# Fitting a Minibinder to PrtN

How do you grip a helical surface where oily side chains sit beside charged ones? The oily groups need covering, while the charges need partners or water. That is the problem posed by this site on the pyocin activator protein PrtN, from Gammaproteobacteria. Every structure and outcome here is computed by comparing predicted complexes, and none is measured.

The target: MAQILNWVQTMKKQKNDNFSLTHTILLEQFGSVIIPVEELAESYLHLARRTALNMAKRHQLPFPCFKLGNSNKSPFVVHLNDLVEFIDRRVAEERRVWKAFQIG

The starting minibinder, of 78 residues: SYSLAELADMIIRLVIRANRENLEIVVGPDEAERLLEGFKKKARSAKSDDELMAVYHAFIDELIGIGEAGLERMKAAQ

The binder meets the target mainly through its helices 1 and 3. Each round makes replacements in the running best, initially this starting design.

## 1. L14V

Binder L14, in helix 1, rests on target T24. Does the L14V variant bind more tightly than the running best?

No, predicted binding is essentially unchanged, so we keep leucine. Valine touches target T24 and E28, suggesting that a shorter side chain suffices here.

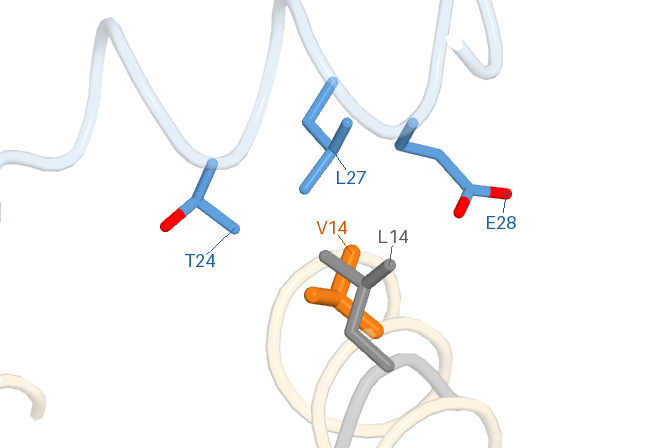
L14V, with the old side chain gray, the new one orange, and target T24, L27 and E28 blue. In every panel, a dashed line is a polar contact in that particular model; the text follows the consensus of the predictions, so the two can differ.

## 2. L14V+H57Y

Now pair that replacement with one in helix 3, where binder H57 grazes target F19. Is L14V+H57Y going to bind worse?

No, about equally in the prediction, and neither is kept. Tyrosine packs against target F19 and hydrogen-bonds to its backbone, while valine only skims T24 and E28. The added contacts bring no evident gain.

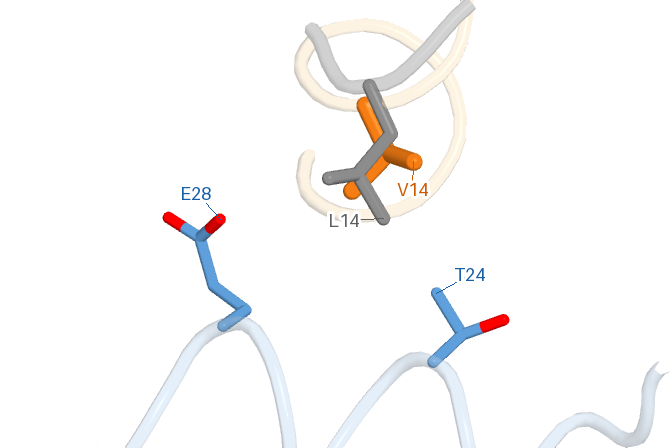
L14V beside target T24 and E28.

## 3. R17V+I64N

Binder R17, in helix 1, forms a salt bridge with target E28; binder I64, in helix 3, lies against target M11 and K12. Will R17V+I64N let the binder engage more strongly?

No, less strongly, by prediction, so we drop it. No reliable arrangement of the complex emerges. Removing a charge partner or putting a polar amide against methionine could each be costly.

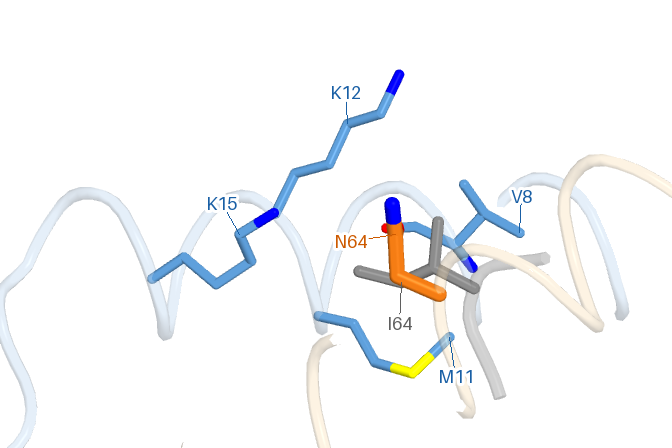
I64N with target V8, M11, K12 and K15.

## 4. R13H+D49F

Binder R13, in helix 1, also pairs with target E28, and binder D49, in helix 3, touches target L21. Is R13H+D49F a neutral change?

Yes, it is computed to be neutral, and is set aside. Histidine hardly reaches target E28, while phenylalanine rests on L21. Either that salt bridge is dispensable or the two effects cancel.

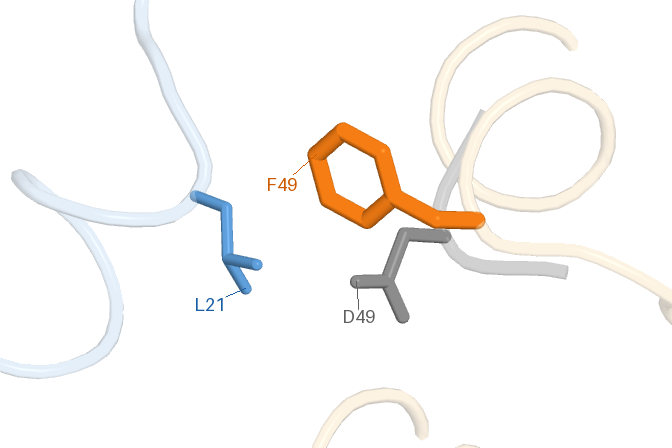
D49F next to target L21.

## 5. M53E

Binder M53, in helix 3, covers target S20 and L21. Does M53E make a better or a worse binder?

Neither; predicted binding stays comparable, and methionine remains. Glutamate still touches target L21, perhaps through the carbon portion of its side chain.

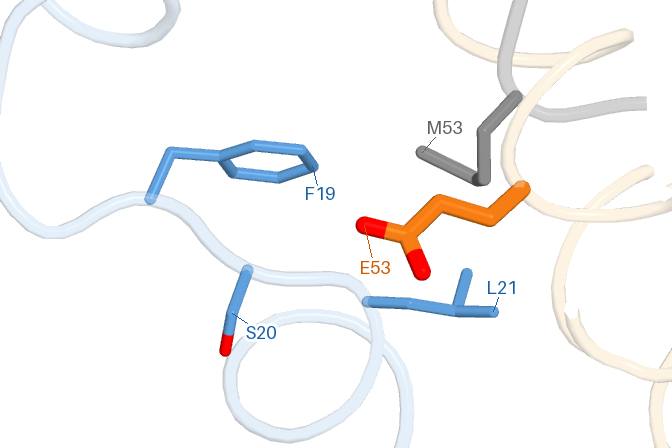
M53E near target F19, S20 and L21.

## 6. D49E+M53F

Take binder D49 and M53 together, both in contact with target L21. Would you say D49E+M53F outperforms the running best?

Its modelled performance is only on par, so nothing is carried forward. Phenylalanine covers target S20 and L21, glutamate brushes L21, and binder Y56 loses target F19. This patch seems to tolerate varied chemistry.

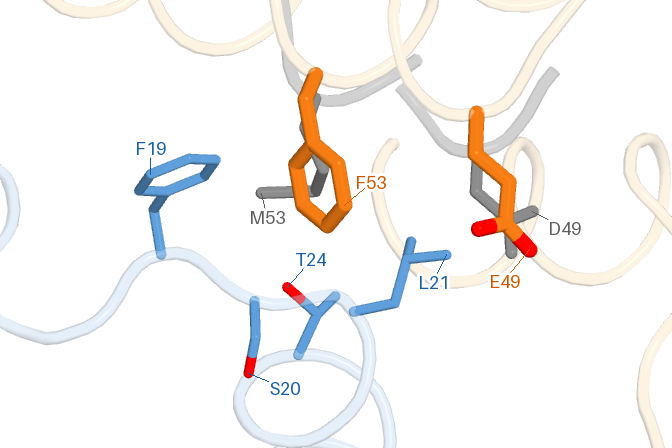
M53F and D49E with target F19, S20, L21 and T24.

## 7. I11L+L71I

Binder I11, in helix 1, meets target T24; binder L71, in helix 3, meets target I4 and L5. Does I11L+L71I bind more tightly?

Yes, it is predicted to, and it becomes the running best. Both residues keep the same partners. Moving a side chain's branch point may refine the fit, though we cannot credit either replacement alone.

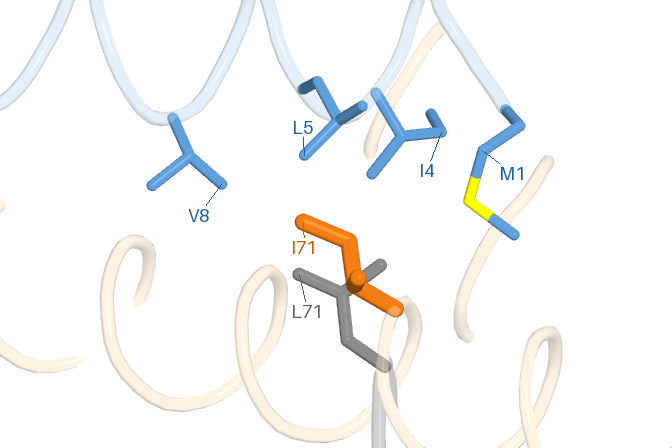
L71I among target M1, I4, L5 and V8.

## 8. G67S

Binder G67, in helix 3, makes only glancing contact with target I4, W7 and V8. Is G67S going to bind worse?

No, the prediction has it about equal, and glycine stays. Serine meets target W7 as binder L63 loses it, so one contact may simply stand in for another.

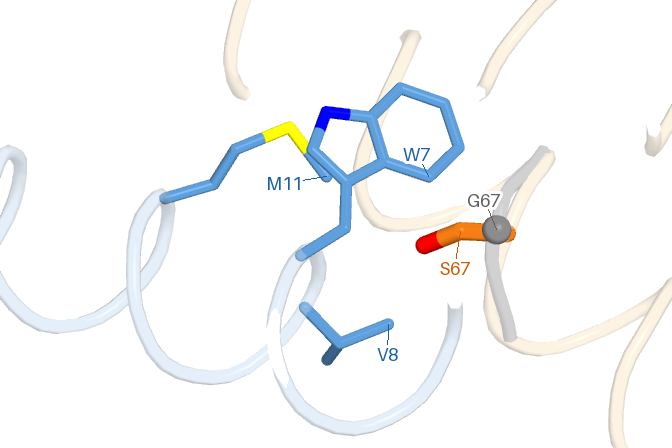
G67S facing target W7, V8 and M11.

## 9. H57Y

In the running best, binder H57 now lies against target F19 and hydrogen-bonds to its backbone. Will H57Y let the binder engage more strongly?

Yes, more strongly in the model, and we keep it. Tyrosine retains the hydrogen bond and packs against target K15, as binder I60 now does too. The larger ring plausibly covers lysine's carbon chain. Round 2 showed no gain, so the benefit seems to depend on the residues elsewhere.

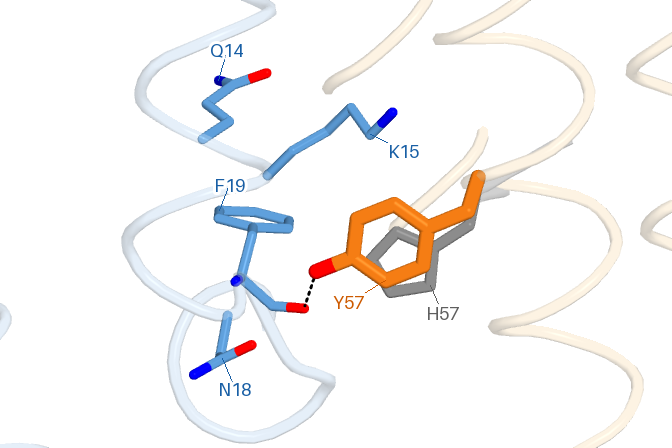
H57Y with target Q14, K15, N18 and F19.

## 10. I71K

Binder I71 sits against target I4 and L5. Is I71K neutral as far as binding goes?

Yes, neutral by prediction, so isoleucine stays. Lysine merely grazes target L5, but binder N22 and E68 gain packing against target Q3 and V8, respectively, which may compensate.

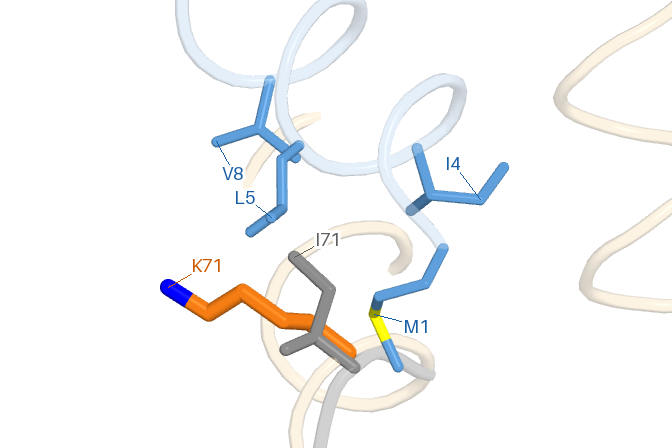
I71K near target M1, I4, L5 and V8.

## 11. L11T+I71F

Binder L11 rests on target T24, and binder I71 on target I4 and L5. Would you judge L11T+I71F a better or a worse binder?

A worse one, the prediction says, and it is discarded. Threonine scarcely touches target L21 and T24, while phenylalanine meets M1 and L5 but leaves I4. Despite new contacts elsewhere, lost hydrophobic cover or an awkward ring could explain the decline.

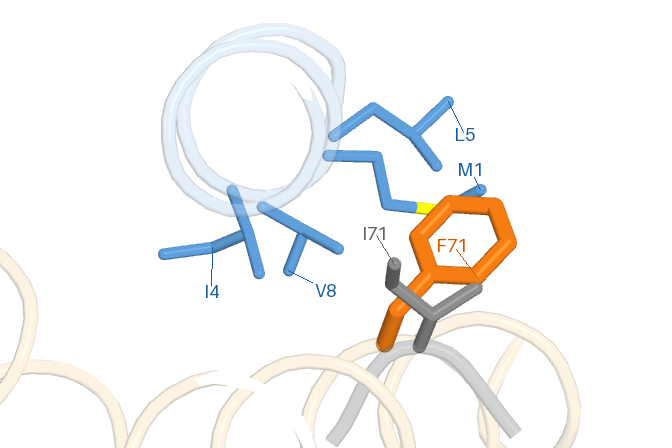
I71F beside target M1, I4, L5 and V8.

## 12. M10Y+E21K

In helix 1, binder M10 lies across target I25 and E28, and binder E21 brushes target Q3. Does M10Y+E21K outperform the running best?

No, it is predicted to underperform by a wide margin, and we drop it. Tyrosine only skims target I25, lysine finds no lasting partner, and binder L11 and L14 both lose target T24. The ring may displace the helix, though the charge reversal could also matter.

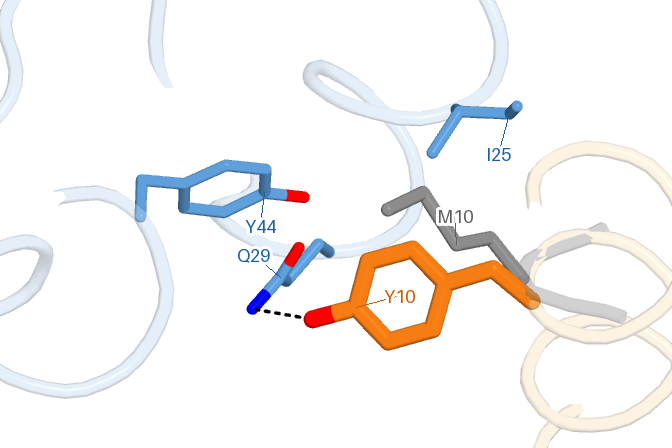
M10Y with target I25, Q29 and Y44, the old binder superimposed on the new pose.

## 13. L14H+Y56R

Binder L14 touches target T24 and L27; binder Y56, in helix 3, rests on target F19 and hydrogen-bonds to Q14. Does L14H+Y56R bind more tightly?

No, computed binding is far weaker, and the pair is rejected. Histidine hydrogen-bonds to target E28 and arginine to T24, but binder M10 and R13 lose their contacts with target E28. The new polar bonds probably fail to repay what they disturb.

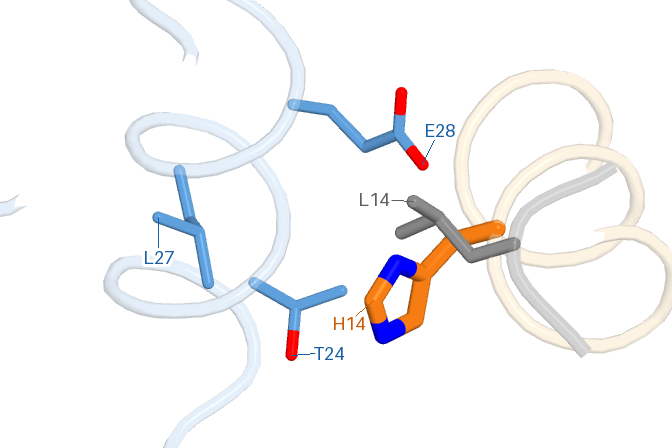
L14H facing target T24, L27 and E28.

## 14. L11I+I71V

Return to binder L11, on target T24, and binder I71, on target I4 and L5. Is L11I+I71V going to bind worse?

Yes, far worse in the prediction, so the running best stands. Both positions keep their partners, yet binder I60 loses target M11 and K15, and binder Y56 loses its bond to target Q14. Small changes in shape may shift packing far along the interface.

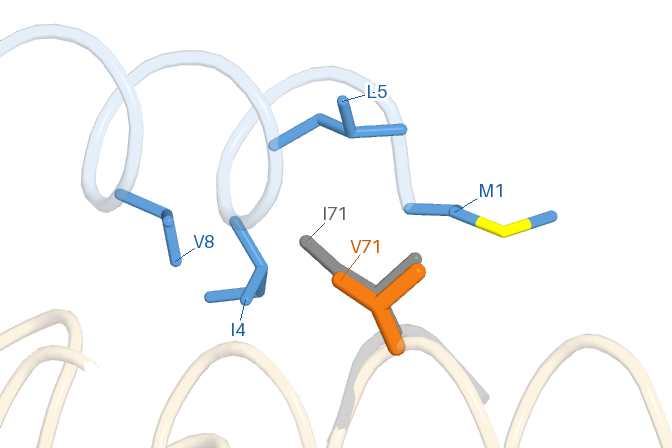
I71V among target M1, I4, L5 and V8.

## 15. Y57K

Binder Y57 covers target K15 and bonds to the backbone of F19. Will Y57K let the binder engage more strongly?

No, less strongly as modelled, and tyrosine stays. Lysine makes no stable contact, and binder I60 loses target K15. A flexible positive side chain is probably a poor substitute for a ring beside another lysine.

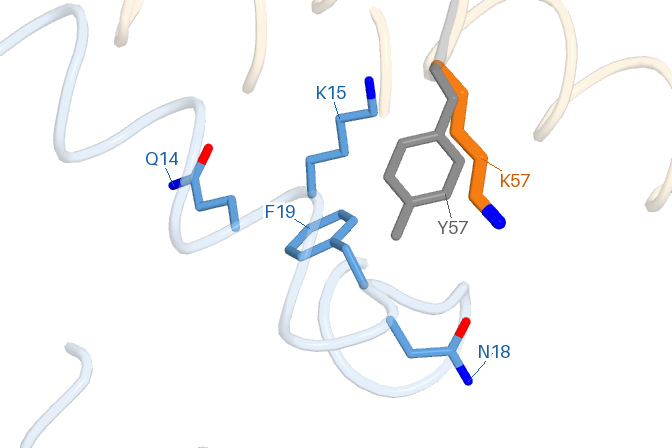
Y57K near target Q14, K15, N18 and F19.

## 16. I64F

Binder I64 packs against target M11 and K12. Is I64F a neutral change?

No, it is predicted to be highly detrimental, so we keep isoleucine. The ring additionally reaches target V8 and K15, but binder Y57 and I60 both lose target K15. It appears to gain its contacts by crowding out its neighbors.

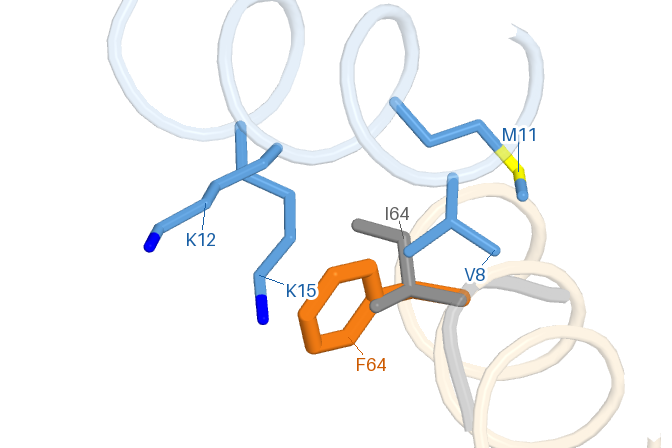
I64F against target V8, M11, K12 and K15.

## 17. L14V+Y56F

Binder L14 meets target T24 and L27, while binder Y56 touches target F19 and bonds to Q14. Does L14V+Y56F give a better or a worse binder?

A better one by prediction, and it becomes the running best. Valine keeps target L27, and phenylalanine keeps F19 without the bond to Q14. The contacts do not explain the gain. L14V alone was neutral, but in an earlier design, so the credit stays with the pair.

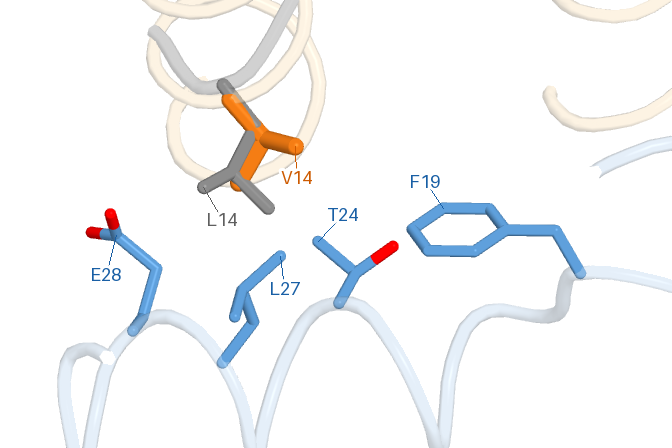
L14V with target F19, T24, L27 and E28.

## 18. K75L

Binder K75, late in helix 3, touches target M1. Is it fair to say that K75L outperforms the running best?

No, computed performance is on par, and lysine remains. Leucine also touches target M1, suggesting that either carbon chain will serve.

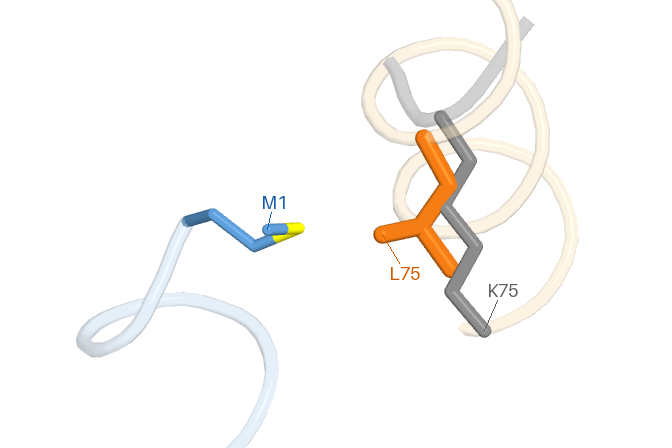
K75L next to target M1.

## 19. F56W

Binder F56 lies against target F19. Does F56W bind more tightly?

No, predicted binding is much weaker, and phenylalanine stays. Tryptophan meets target T24 instead of F19, while binder L11, V14 and D49 lose target T24, L27 and L21, respectively. The larger ring probably wedges this region apart.

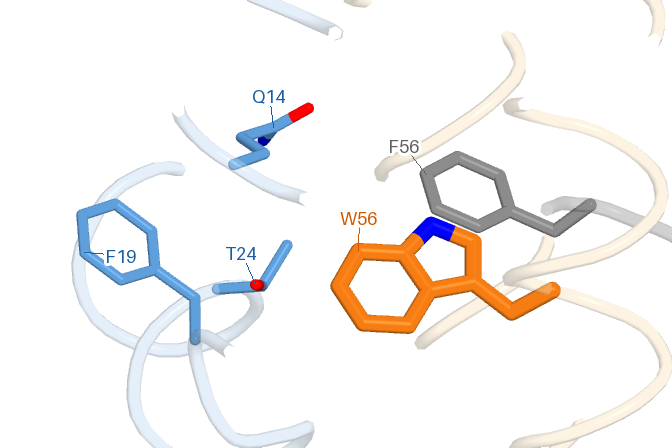
F56W with target Q14, F19 and T24.

## What this target wants

The best design overall carries I11L+L14V+Y56F+H57Y+L71I. It is predicted to bind far better than the start, with a confidently modelled interface.

Its sequence: SYSLAELADMLIRVVIRANRENLEIVVGPDEAERLLEGFKKKARSAKSDDELMAVFYAFIDELIGIGEAGIERMKAAQ

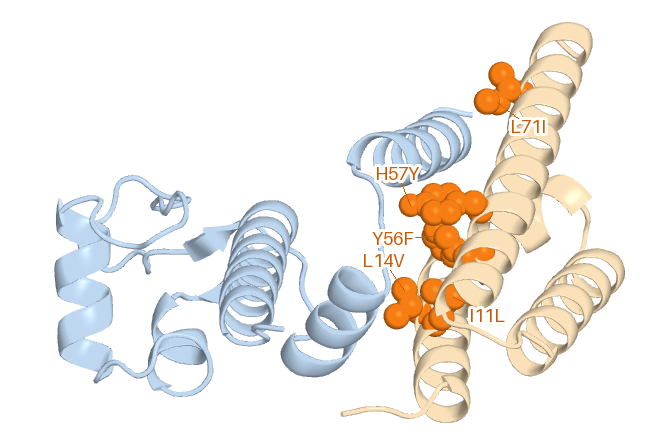
The final complex, with the target pale blue, the binder pale orange, and side chains that differ from the start as orange spheres.

The predictions favor closely fitted hydrophobic side chains. In binder helix 1, that means methionine at 10 against target I25 and E28, leucine at 11 against target T24, and valine at 14 against target L27. In helix 3, it means phenylalanine at 56 against target F19, isoleucine at 64 against target M11 and K12, and isoleucine at 71 against target I4 and L5, although lysine is tolerated there. Tyrosine at 57, reaching target K15 and the F19 backbone, is the one gain traced to a single replacement.

Polar partners complete the modelled interface, though none was tested alone. Binder R13 and R17 pair with target E28, binder D61 and E68 with target K15 and K12, and binder N19 and N22 hydrogen-bond to target W7 and Q3. Binder positions 49, 53, 67 and 75 accept the replacements tried without benefit.

The predictions disfavor tryptophan at binder position 56, phenylalanine at 64 and lysine at 57. Paired replacements also counsel caution with rings at 10 or 71, valine at 71, and strongly polar residues at 11, 14, 56 or 64. Above all, the predictions favor side chains that fit while leaving the surrounding packing intact.